# Minibinder design against a bacterial Roadblock/LAMTOR2 domain-containing protein

Target sequence: MYDEVHEILYELDRSKGVLGSLVVSEDGMLIASDLKVDMDEEVVAALGATIVRRFREALSRIGGDPFIEGFIEASGGNLLFSQAGPNVLIVLTERGINIGFARLKIEEARRKIEEVLK

Starting binder: MTLEEIEEALEALEDLIDRAADSKRNRVVFDVDDDDDGINPIKKIRIYAAGGTSISFVASPGGFYIKKNSSSR

This is the structural model for those sequences.
Amino acid sequence: MYDEVHEILYELDRSKGVLGSLVVSEDGMLIASDLKVDMDEEVVAALGATIVRRFREALSRIGGDPFIEGFIEASGGNLLFSQAGPNVLIVLTERGINIGFARLKIEEARRKIEEVLK
Amino acid sequence: MTLEEIEEALEALEDLIDRAADSKRNRVVFDVDDDDDGINPIKKIRIYAAGGTSISFVASPGGFYIKKNSSSR
């Protein structure tokens, strides 16, 4: 199960400009990761979970519909978040990637992760 | 992308959410303190929910422009 999730991340991370990806539980536990950069993956997981909680707070103020995806475009790269059942797929990318293409690849990975883990 | 940049993104998001909660406007103005490098690390934040609900924060001079959409699709 978790080996399959790592394989899904590995394949996603082959996309041009992807620096790595993680699957994190709603409480911040690292389920799987494939990071190409030198970062503490458990710290990244905790920060990512906190960001998603803040995404949910922002959405709750305008309708209360459940979170699906979030994007942060920064000067040093991008963070992309996608809800995968009870978990969140987090993807780190370089600057200047094709966001639309990345969203398609992430949606493919999200569906597979949700299937494997449910 | 670095851990520091991720931490900065979280801090920016928290500040924007707090300011957006208190504002009836579509724009948040920061207290601009230029003692830093003058680099705004966050360009855009977009958050999507089911039913077509979304919120966006887009960097602009001196702050962020906020766009909210609660329409179902």

All structures and effects on binding described here were computed, and none has been tested experimentally.

## 1. Binder positions 46, 47 and 70

The first variant changed arginine 46 to methionine, isoleucine 47 to valine and serine 70 to asparagine. Arg46 had formed a backbone hydrogen bond with target Phe71, Ile47 lay against target Phe55, Leu59 and Phe67, and Ser70 grazed target Ile62.

Predicted binding was unchanged, so the starting design stayed. Met46 and Val47 kept the same partners, suggesting some latitude in this strand, and Asn70 hydrogen-bonded to the target's Ile62 backbone.

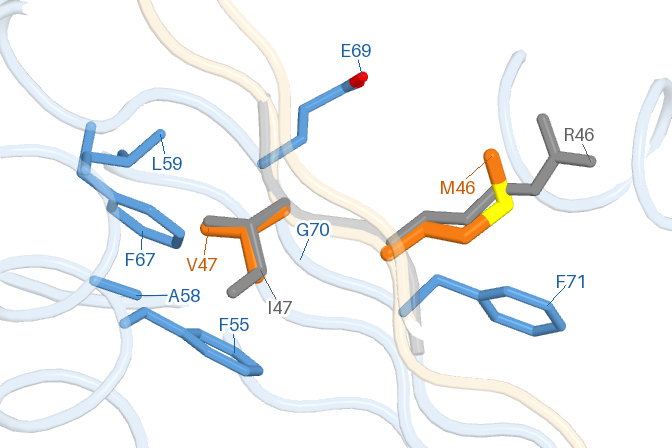
Isoleucine 47 to valine and arginine 46 to methionine near target Phe55, Leu59 and Phe71, with old side chains gray, new ones orange and target residues blue. Here and below, any dashes link polar atoms that lie close in one sampled model; a bond that most other predictions lack is treated as absent in the text.

## 2. Binder positions 6, 45 and 47

Isoleucine 6 to tyrosine and isoleucine 45 to tyrosine accompanied isoleucine 47 to glutamate. Helical Ile6 had touched target Val44, Leu47 and Leu79, Ile45 target Ile72, and Ile47 the target's Phe55 patch.

Predicted binding was greatly reduced, and no reliable complex emerged. Burying a charge or crowding in tyrosines could each have been responsible.

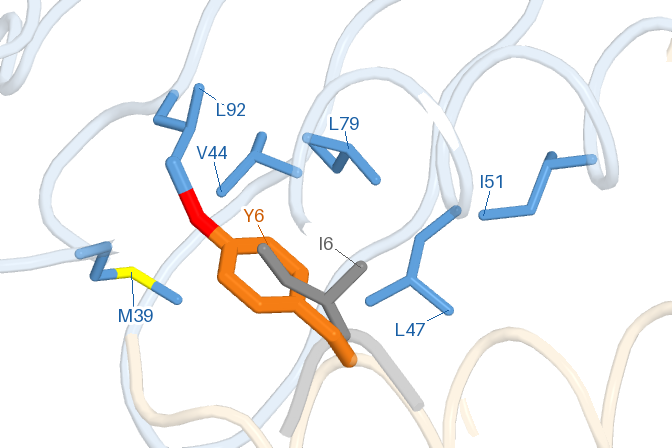
Isoleucine 6 to tyrosine near target Val44, Leu47 and Leu79.

## 3. Binder positions 17, 43 and 49

The substitutions were isoleucine 17 to tyrosine, lysine 43 to serine and alanine 49 to tyrosine. On the target, Ile17 had contacted Arg54, Ala58 and Arg61, Lys43 paired with Glu73, and Ala49 met Leu59 and Asp65.

Predicted binding was reduced, although all three formed new hydrogen bonds. Tyr49 reached target Phe55 and Phe67 while binder Ile47 lost target Leu59, suggesting competition for space.

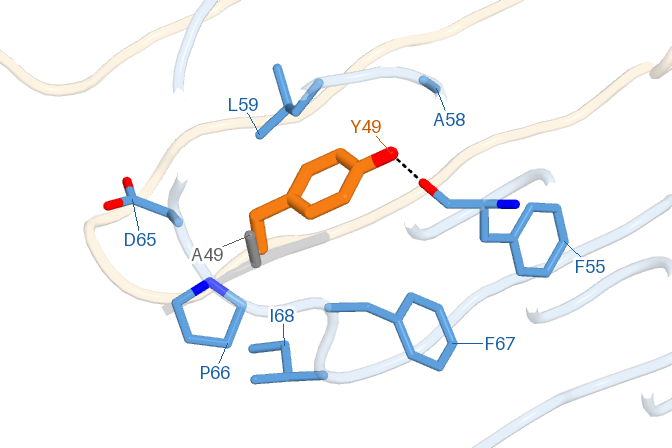
Alanine 49 to tyrosine near target Phe55, Leu59 and Phe67.

## 4. Binder positions 3, 13 and 46

This variant combined leucine 3 to glutamate, leucine 13 to phenylalanine and arginine 46 to glutamate. Leu3 had touched target Val43 and Val44, Leu13 target Ile51, Arg54 and Phe55, and Arg46 target Phe71.

The set left predicted binding unchanged and was not kept. Phe13 and Glu46 preserved their contacts. Glu3 hydrogen-bonded to the target's Asp40 backbone, perhaps offsetting its loss of target Val44.

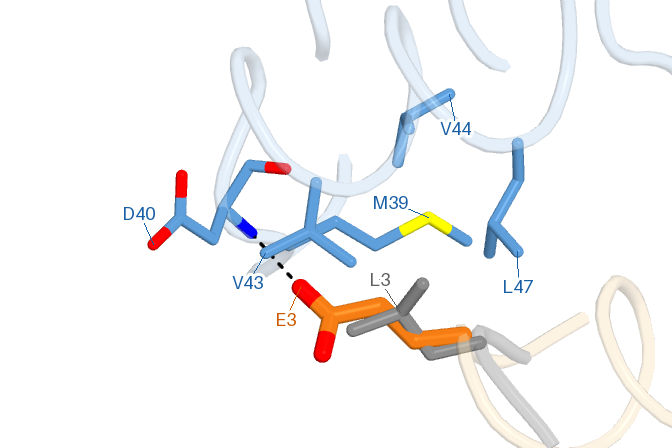
Leucine 3 to glutamate near target Met39, Asp40 and Val43.

## 5. Binder positions 2, 3 and 40

Threonine 2 to isoleucine joined leucine 3 to phenylalanine and asparagine 40 to serine. Thr2 had brushed target Met39, Leu3 rested on target Val43 and Val44, and Asn40 had no lasting partner.

The result was reduced predicted binding. Both new hydrophobic residues met target Met39, but binder Met1 lost target Gly76 and Gly77, so the added bulk may have displaced the N-terminus.

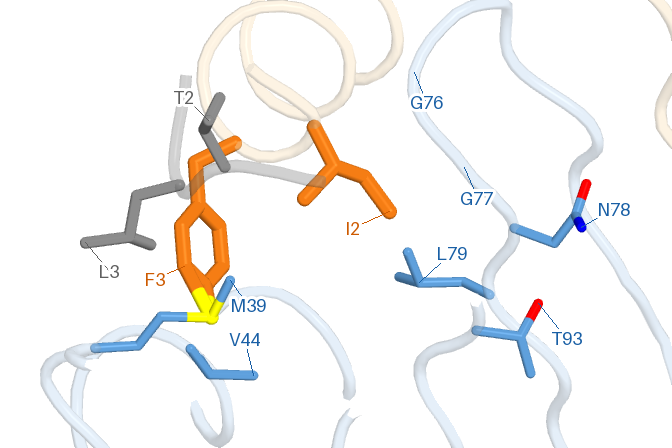
Leucine 3 to phenylalanine and threonine 2 to isoleucine near target Met39, Val44 and Gly77.

## 6. Binder positions 2, 42 and 50

Three loop residues changed: threonine 2 to valine, isoleucine 42 to glycine and alanine 50 to glycine. Thr2 had skimmed target Met39, Ile42 touched target Ile72, and Ala50 lay against target Pro66, sharing a backbone hydrogen bond.

Predicted binding was sharply reduced, with no dependable binding geometry. Glycines at both ends of the pairing strand may have made it too flexible.

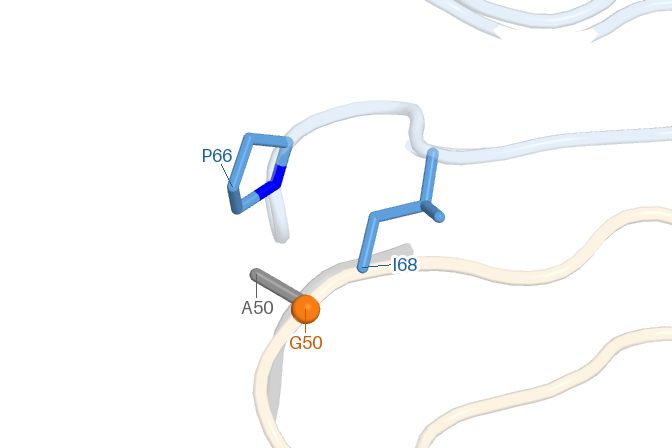
Alanine 50 to glycine near target Pro66 and Ile68.

## 7. Binder positions 3, 5 and 43

Leucine 3 to phenylalanine returned with glutamate 5 to phenylalanine and lysine 43 to leucine. Leu3 had covered target Val43 and Val44, Glu5 grazed target Gly76, and Lys43 paired with target Glu73.

A large reduction in predicted binding followed. Phe5 reached target Ala74 and Leu79, but Phe3 touched only target Met39. Backbone bonds to target Glu73, Ser75 and Gly76 were lost, suggesting that this end had loosened.

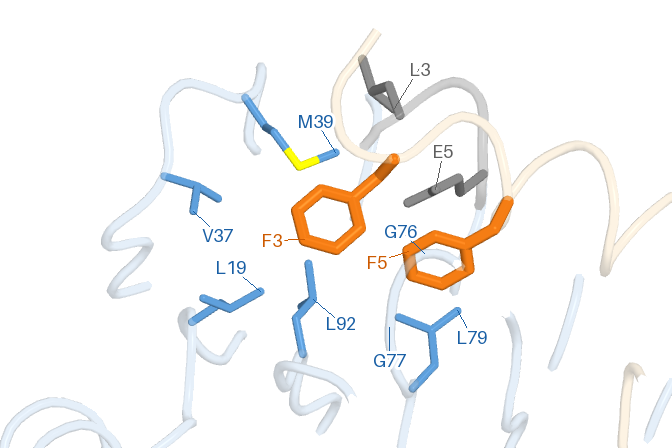
Leucine 3 to phenylalanine and glutamate 5 to phenylalanine near target Met39, Gly76 and Leu79.

## 8. Binder positions 5, 13 and 40

Glutamate 5 to aspartate came with leucine 13 to proline and asparagine 40 to serine. Only Leu13 had substantial contacts, with target Ile51, Arg54 and Phe55.

Predicted binding was greatly reduced. Pro13 held none of these contacts and, lacking an amide hydrogen, probably disrupted the binder's helix.

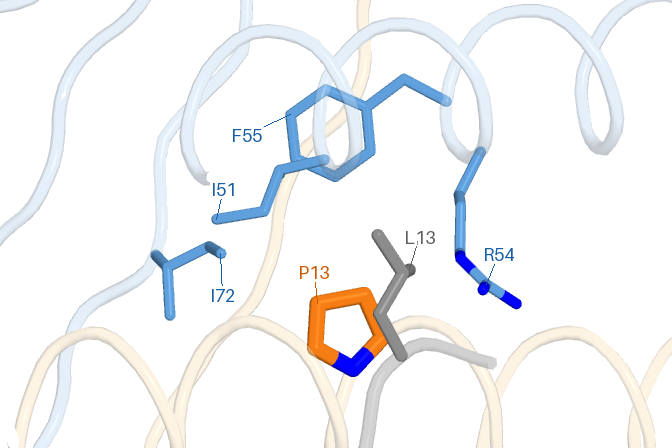
Leucine 13 to proline near target Ile51, Arg54 and Phe55.

## 9. Binder positions 5, 41 and 48

Next came glutamate 5 to asparagine, proline 41 to leucine and tyrosine 48 to phenylalanine. Glu5 had grazed target Gly76, and Pro41 made a backbone bond with target Ser75. Tyr48 paired with target Ile68 and Glu69 and leaned against target Phe71.

Predicted binding improved, making this the best design so far, with all three substitutions carried forward. The backbone bonds of positions 41 and 48 persisted, and Phe48 added packing against target Ile68. A less polar ring may have suited that surface, though its contribution was not isolated.

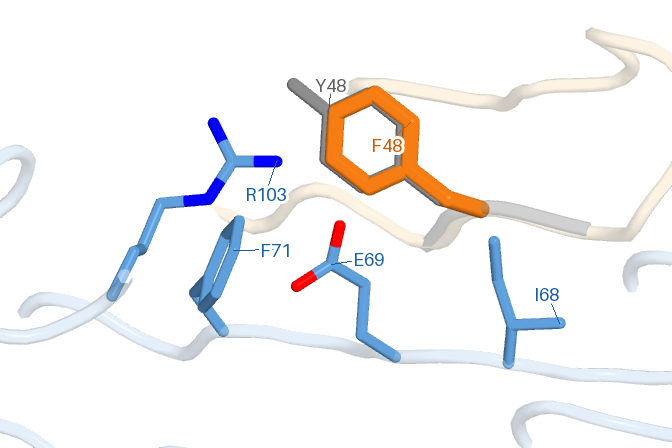
Tyrosine 48 to phenylalanine near target Ile68, Glu69 and Phe71.

## 10. Binder positions 46, 51 and 68

Arginine 46 to glutamate was combined with glycine 51 to aspartate and lysine 68 to isoleucine. Arg46 had paired with target Phe71, Gly51 brushed target Asp65, and Lys68 touched target Ile62.

Against the new best design, predicted binding was greatly reduced. Glu46 formed a salt bridge with target Arg103, Asp51 bonded to the target's Asp65 backbone, and Ile68 kept its partner. Binder Leu3 and Ile6 lost target Val43 and Val44, respectively, but the local contacts did not explain why.

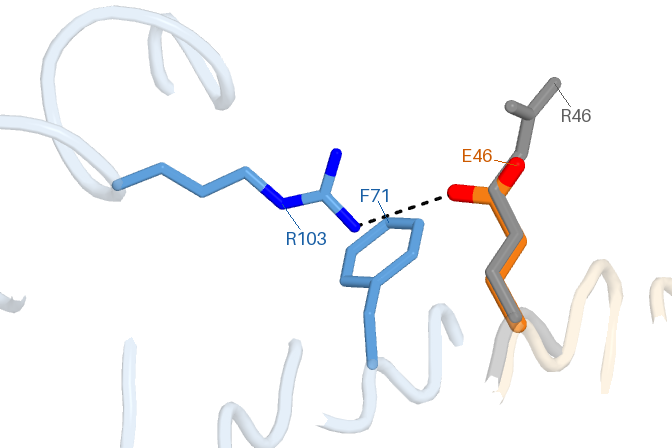
Arginine 46 to glutamate near target Phe71 and Arg103.

## 11. Binder positions 43, 47 and 48

The strand received lysine 43 to alanine, isoleucine 47 to threonine and phenylalanine 48 to methionine. Lys43 had paired with target Glu73, Ile47 occupied the target's Phe55 patch, and Phe48 spanned target Ile68, Glu69 and Phe71.

Predicted binding was much reduced. Ala43 now paired with target Phe71, while positions 47 and 48 largely disengaged. The strand apparently slipped out of register, perhaps because its hydrophobic anchors were weakened.

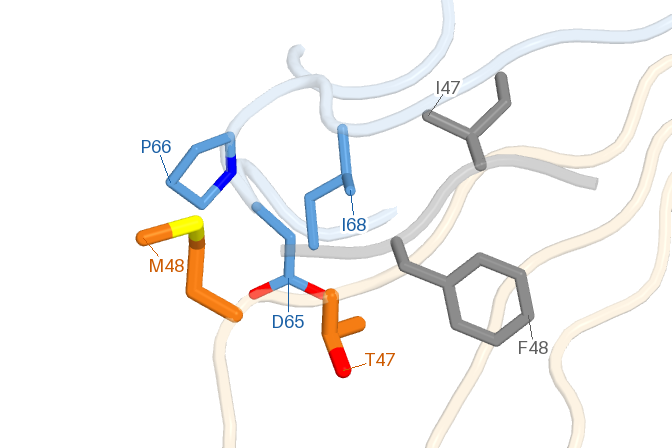
Phenylalanine 48 to methionine and isoleucine 47 to threonine near target Asp65, Pro66 and Ile68, with the old binder overlaid on the new pose.

## 12. Binder positions 1, 42 and 46

Methionine 1 to tyrosine, isoleucine 42 to tyrosine and arginine 46 to histidine were tried together. Met1 had touched target Leu19 and Gly76 through Leu79, Ile42 now only skimmed target Ile72 through Ala74, and Arg46 paired with target Phe71.

Predicted binding was markedly reduced. Tyr1 reached target Leu92 but lost the backbone bond to target Gly76. Tyr42 settled against target Ile72 and Ala74, and His46 kept its pairing. These modest shifts did not explain so large a drop.

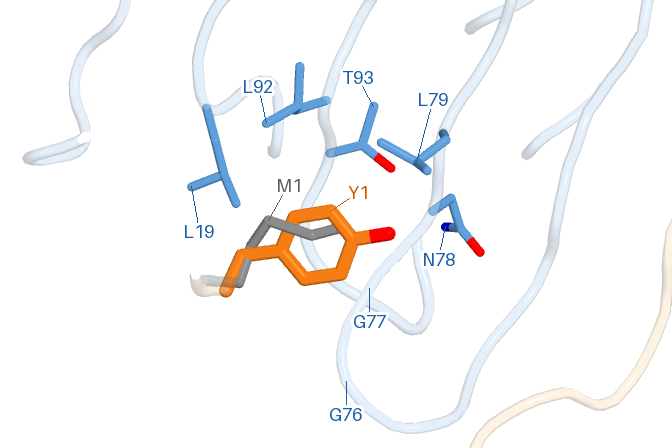
Methionine 1 to tyrosine near target Leu19, Gly76 and Leu92.

## 13. Binder positions 21, 22 and 51

This variant carried alanine 21 to valine, aspartate 22 to serine and glycine 51 to aspartate. Ala21 had touched target Arg61, Asp22 had no stable partner, and Gly51 brushed target Asp65.

With improved predicted binding, it became the best design so far, and all three substitutions stayed. Val21 retained target Arg61. Asp51 bonded to the target's Asp65 backbone and joined binder Ala49 and Thr53 against target Gly64, although Thr53 lost its hydrogen bond. A closer loop fit may have helped, but Asp51 had also appeared in variant 10, so it was no guarantee.

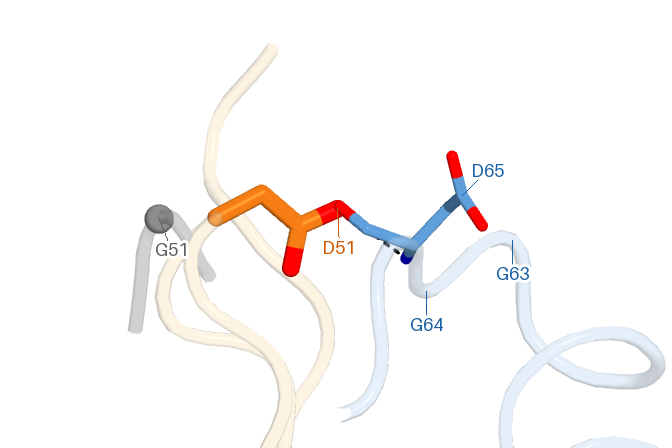
Glycine 51 to aspartate near target Gly63, Gly64 and Asp65.

## 14. Binder positions 6, 42 and 44

Isoleucine 6 to phenylalanine accompanied isoleucine 42 to leucine and lysine 44 to methionine. Ile6 had contacted target Val44, Leu47 and Leu79, Ile42 was marginal to the interface, and Lys44 paired with target Glu73.

Predicted binding was reduced relative to variant 13. Phe6 additionally reached target Met39, Ile51 and Leu92, while the other two positions kept their roles. Binder Arg46 lost its packing against target Phe71, possibly because the larger ring shifted the binder.

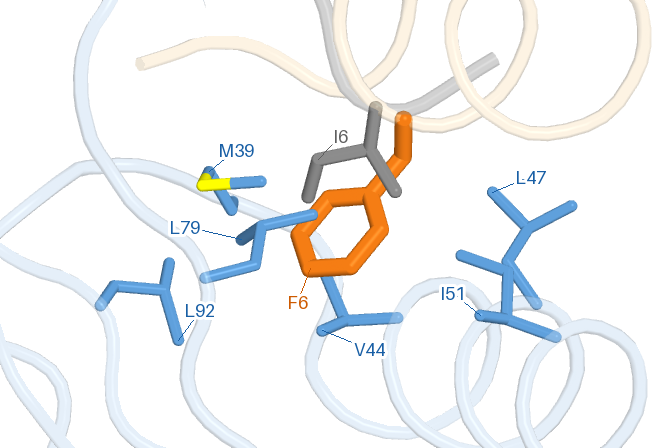
Isoleucine 6 to phenylalanine near target Val44, Leu47, Ile51 and Leu92.

## 15. Binder positions 17, 46 and 48

The substitutions were isoleucine 17 to leucine, arginine 46 to glutamate and phenylalanine 48 to lysine. Ile17 had touched target Arg54 and Ala58, while Arg46 and Phe48 both lay against target Phe71.

Predicted binding was reduced. Leu17 kept its partners and Glu46 bridged to target Arg103, but Lys48 gave up packing against target Ile68 and Phe71. Losing the ring plausibly outweighed the salt bridge.

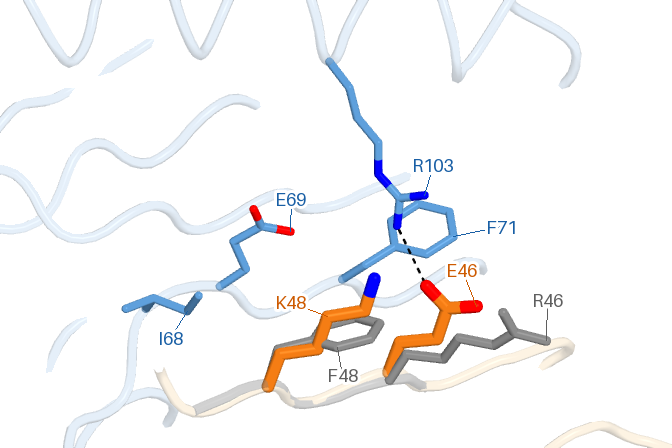
Phenylalanine 48 to lysine and arginine 46 to glutamate near target Ile68, Phe71 and Arg103.

## 16. Binder positions 6, 17 and 48

Isoleucine 6 to leucine joined isoleucine 17 to leucine and phenylalanine 48 to lysine. On the target, Ile6 had touched Val44, Leu47 and Leu79, Ile17 Arg54 and Ala58, and Phe48 Ile68, Glu69 and Phe71.

Here too, predicted binding was reduced. Leu6 lost target Val44. Lys48 formed a salt bridge with target Glu69 but sat near the like-charged target Arg103 and again lacked the ring's packing. That loss was a likely cause, although both lysine variants also carried Leu17.

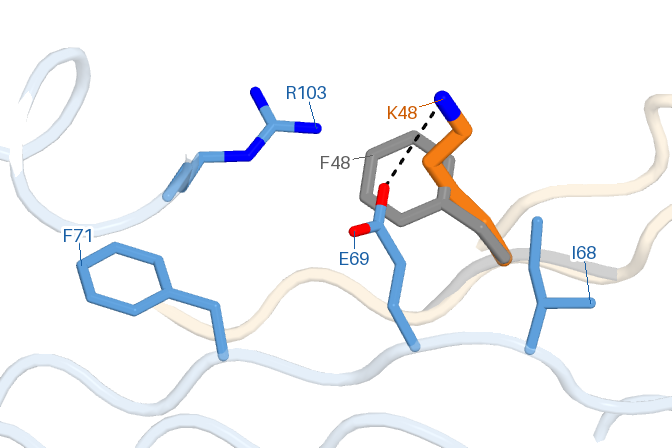
Phenylalanine 48 to lysine near target Glu69, Phe71 and Arg103.

## What the predictions favored

Variant 13 was the best design overall, with a confidently modelled interface and greatly improved predicted binding over the start. It differed by Asn5, Val21, Ser22, Leu41, Phe48 and Asp51.

Final binder: MTLENIEEALEALEDLIDRAVSSKRNRVVFDVDDDDDGINLIKKIRIFAADGTSISFVASPGGFYIKKNSSSR

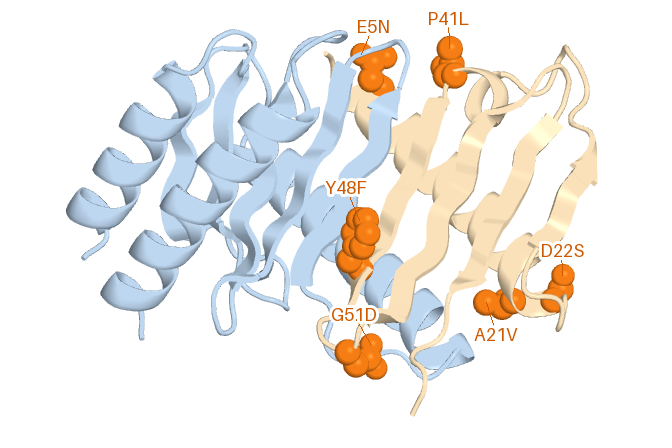
The final complex, with the target pale blue, the binder pale orange and side chains that differ from the start as orange spheres.

The predictions favored a binder strand, residues 43 to 50, paired backbone to backbone with the target's edge from Glu73 to Pro66. It suited a branched hydrophobic residue at 47 against target Phe55, Leu59 and Phe67, phenylalanine at 48 over target Ile68 and Phe71, and a small residue at 49. Position 46 tolerated methionine or glutamate in some combinations.

Alongside it, the models favored an intact binder helix with aliphatic residues at 3, 6, 10, 13 and 17 along the target helix from Val43 to Ala58, plus a salt bridge from binder Glu14 to target Arg54. Position 13 also accepted phenylalanine.

Since substitutions always came in groups, the cautions were inferences. The predictions disfavored sets with proline in the helix, glycines flanking the strand, polar residues at 47, lysine at 48, or aromatic bulk at 1, 3, 6 or 49. Extra contacts and salt bridges did not reliably improve predicted binding.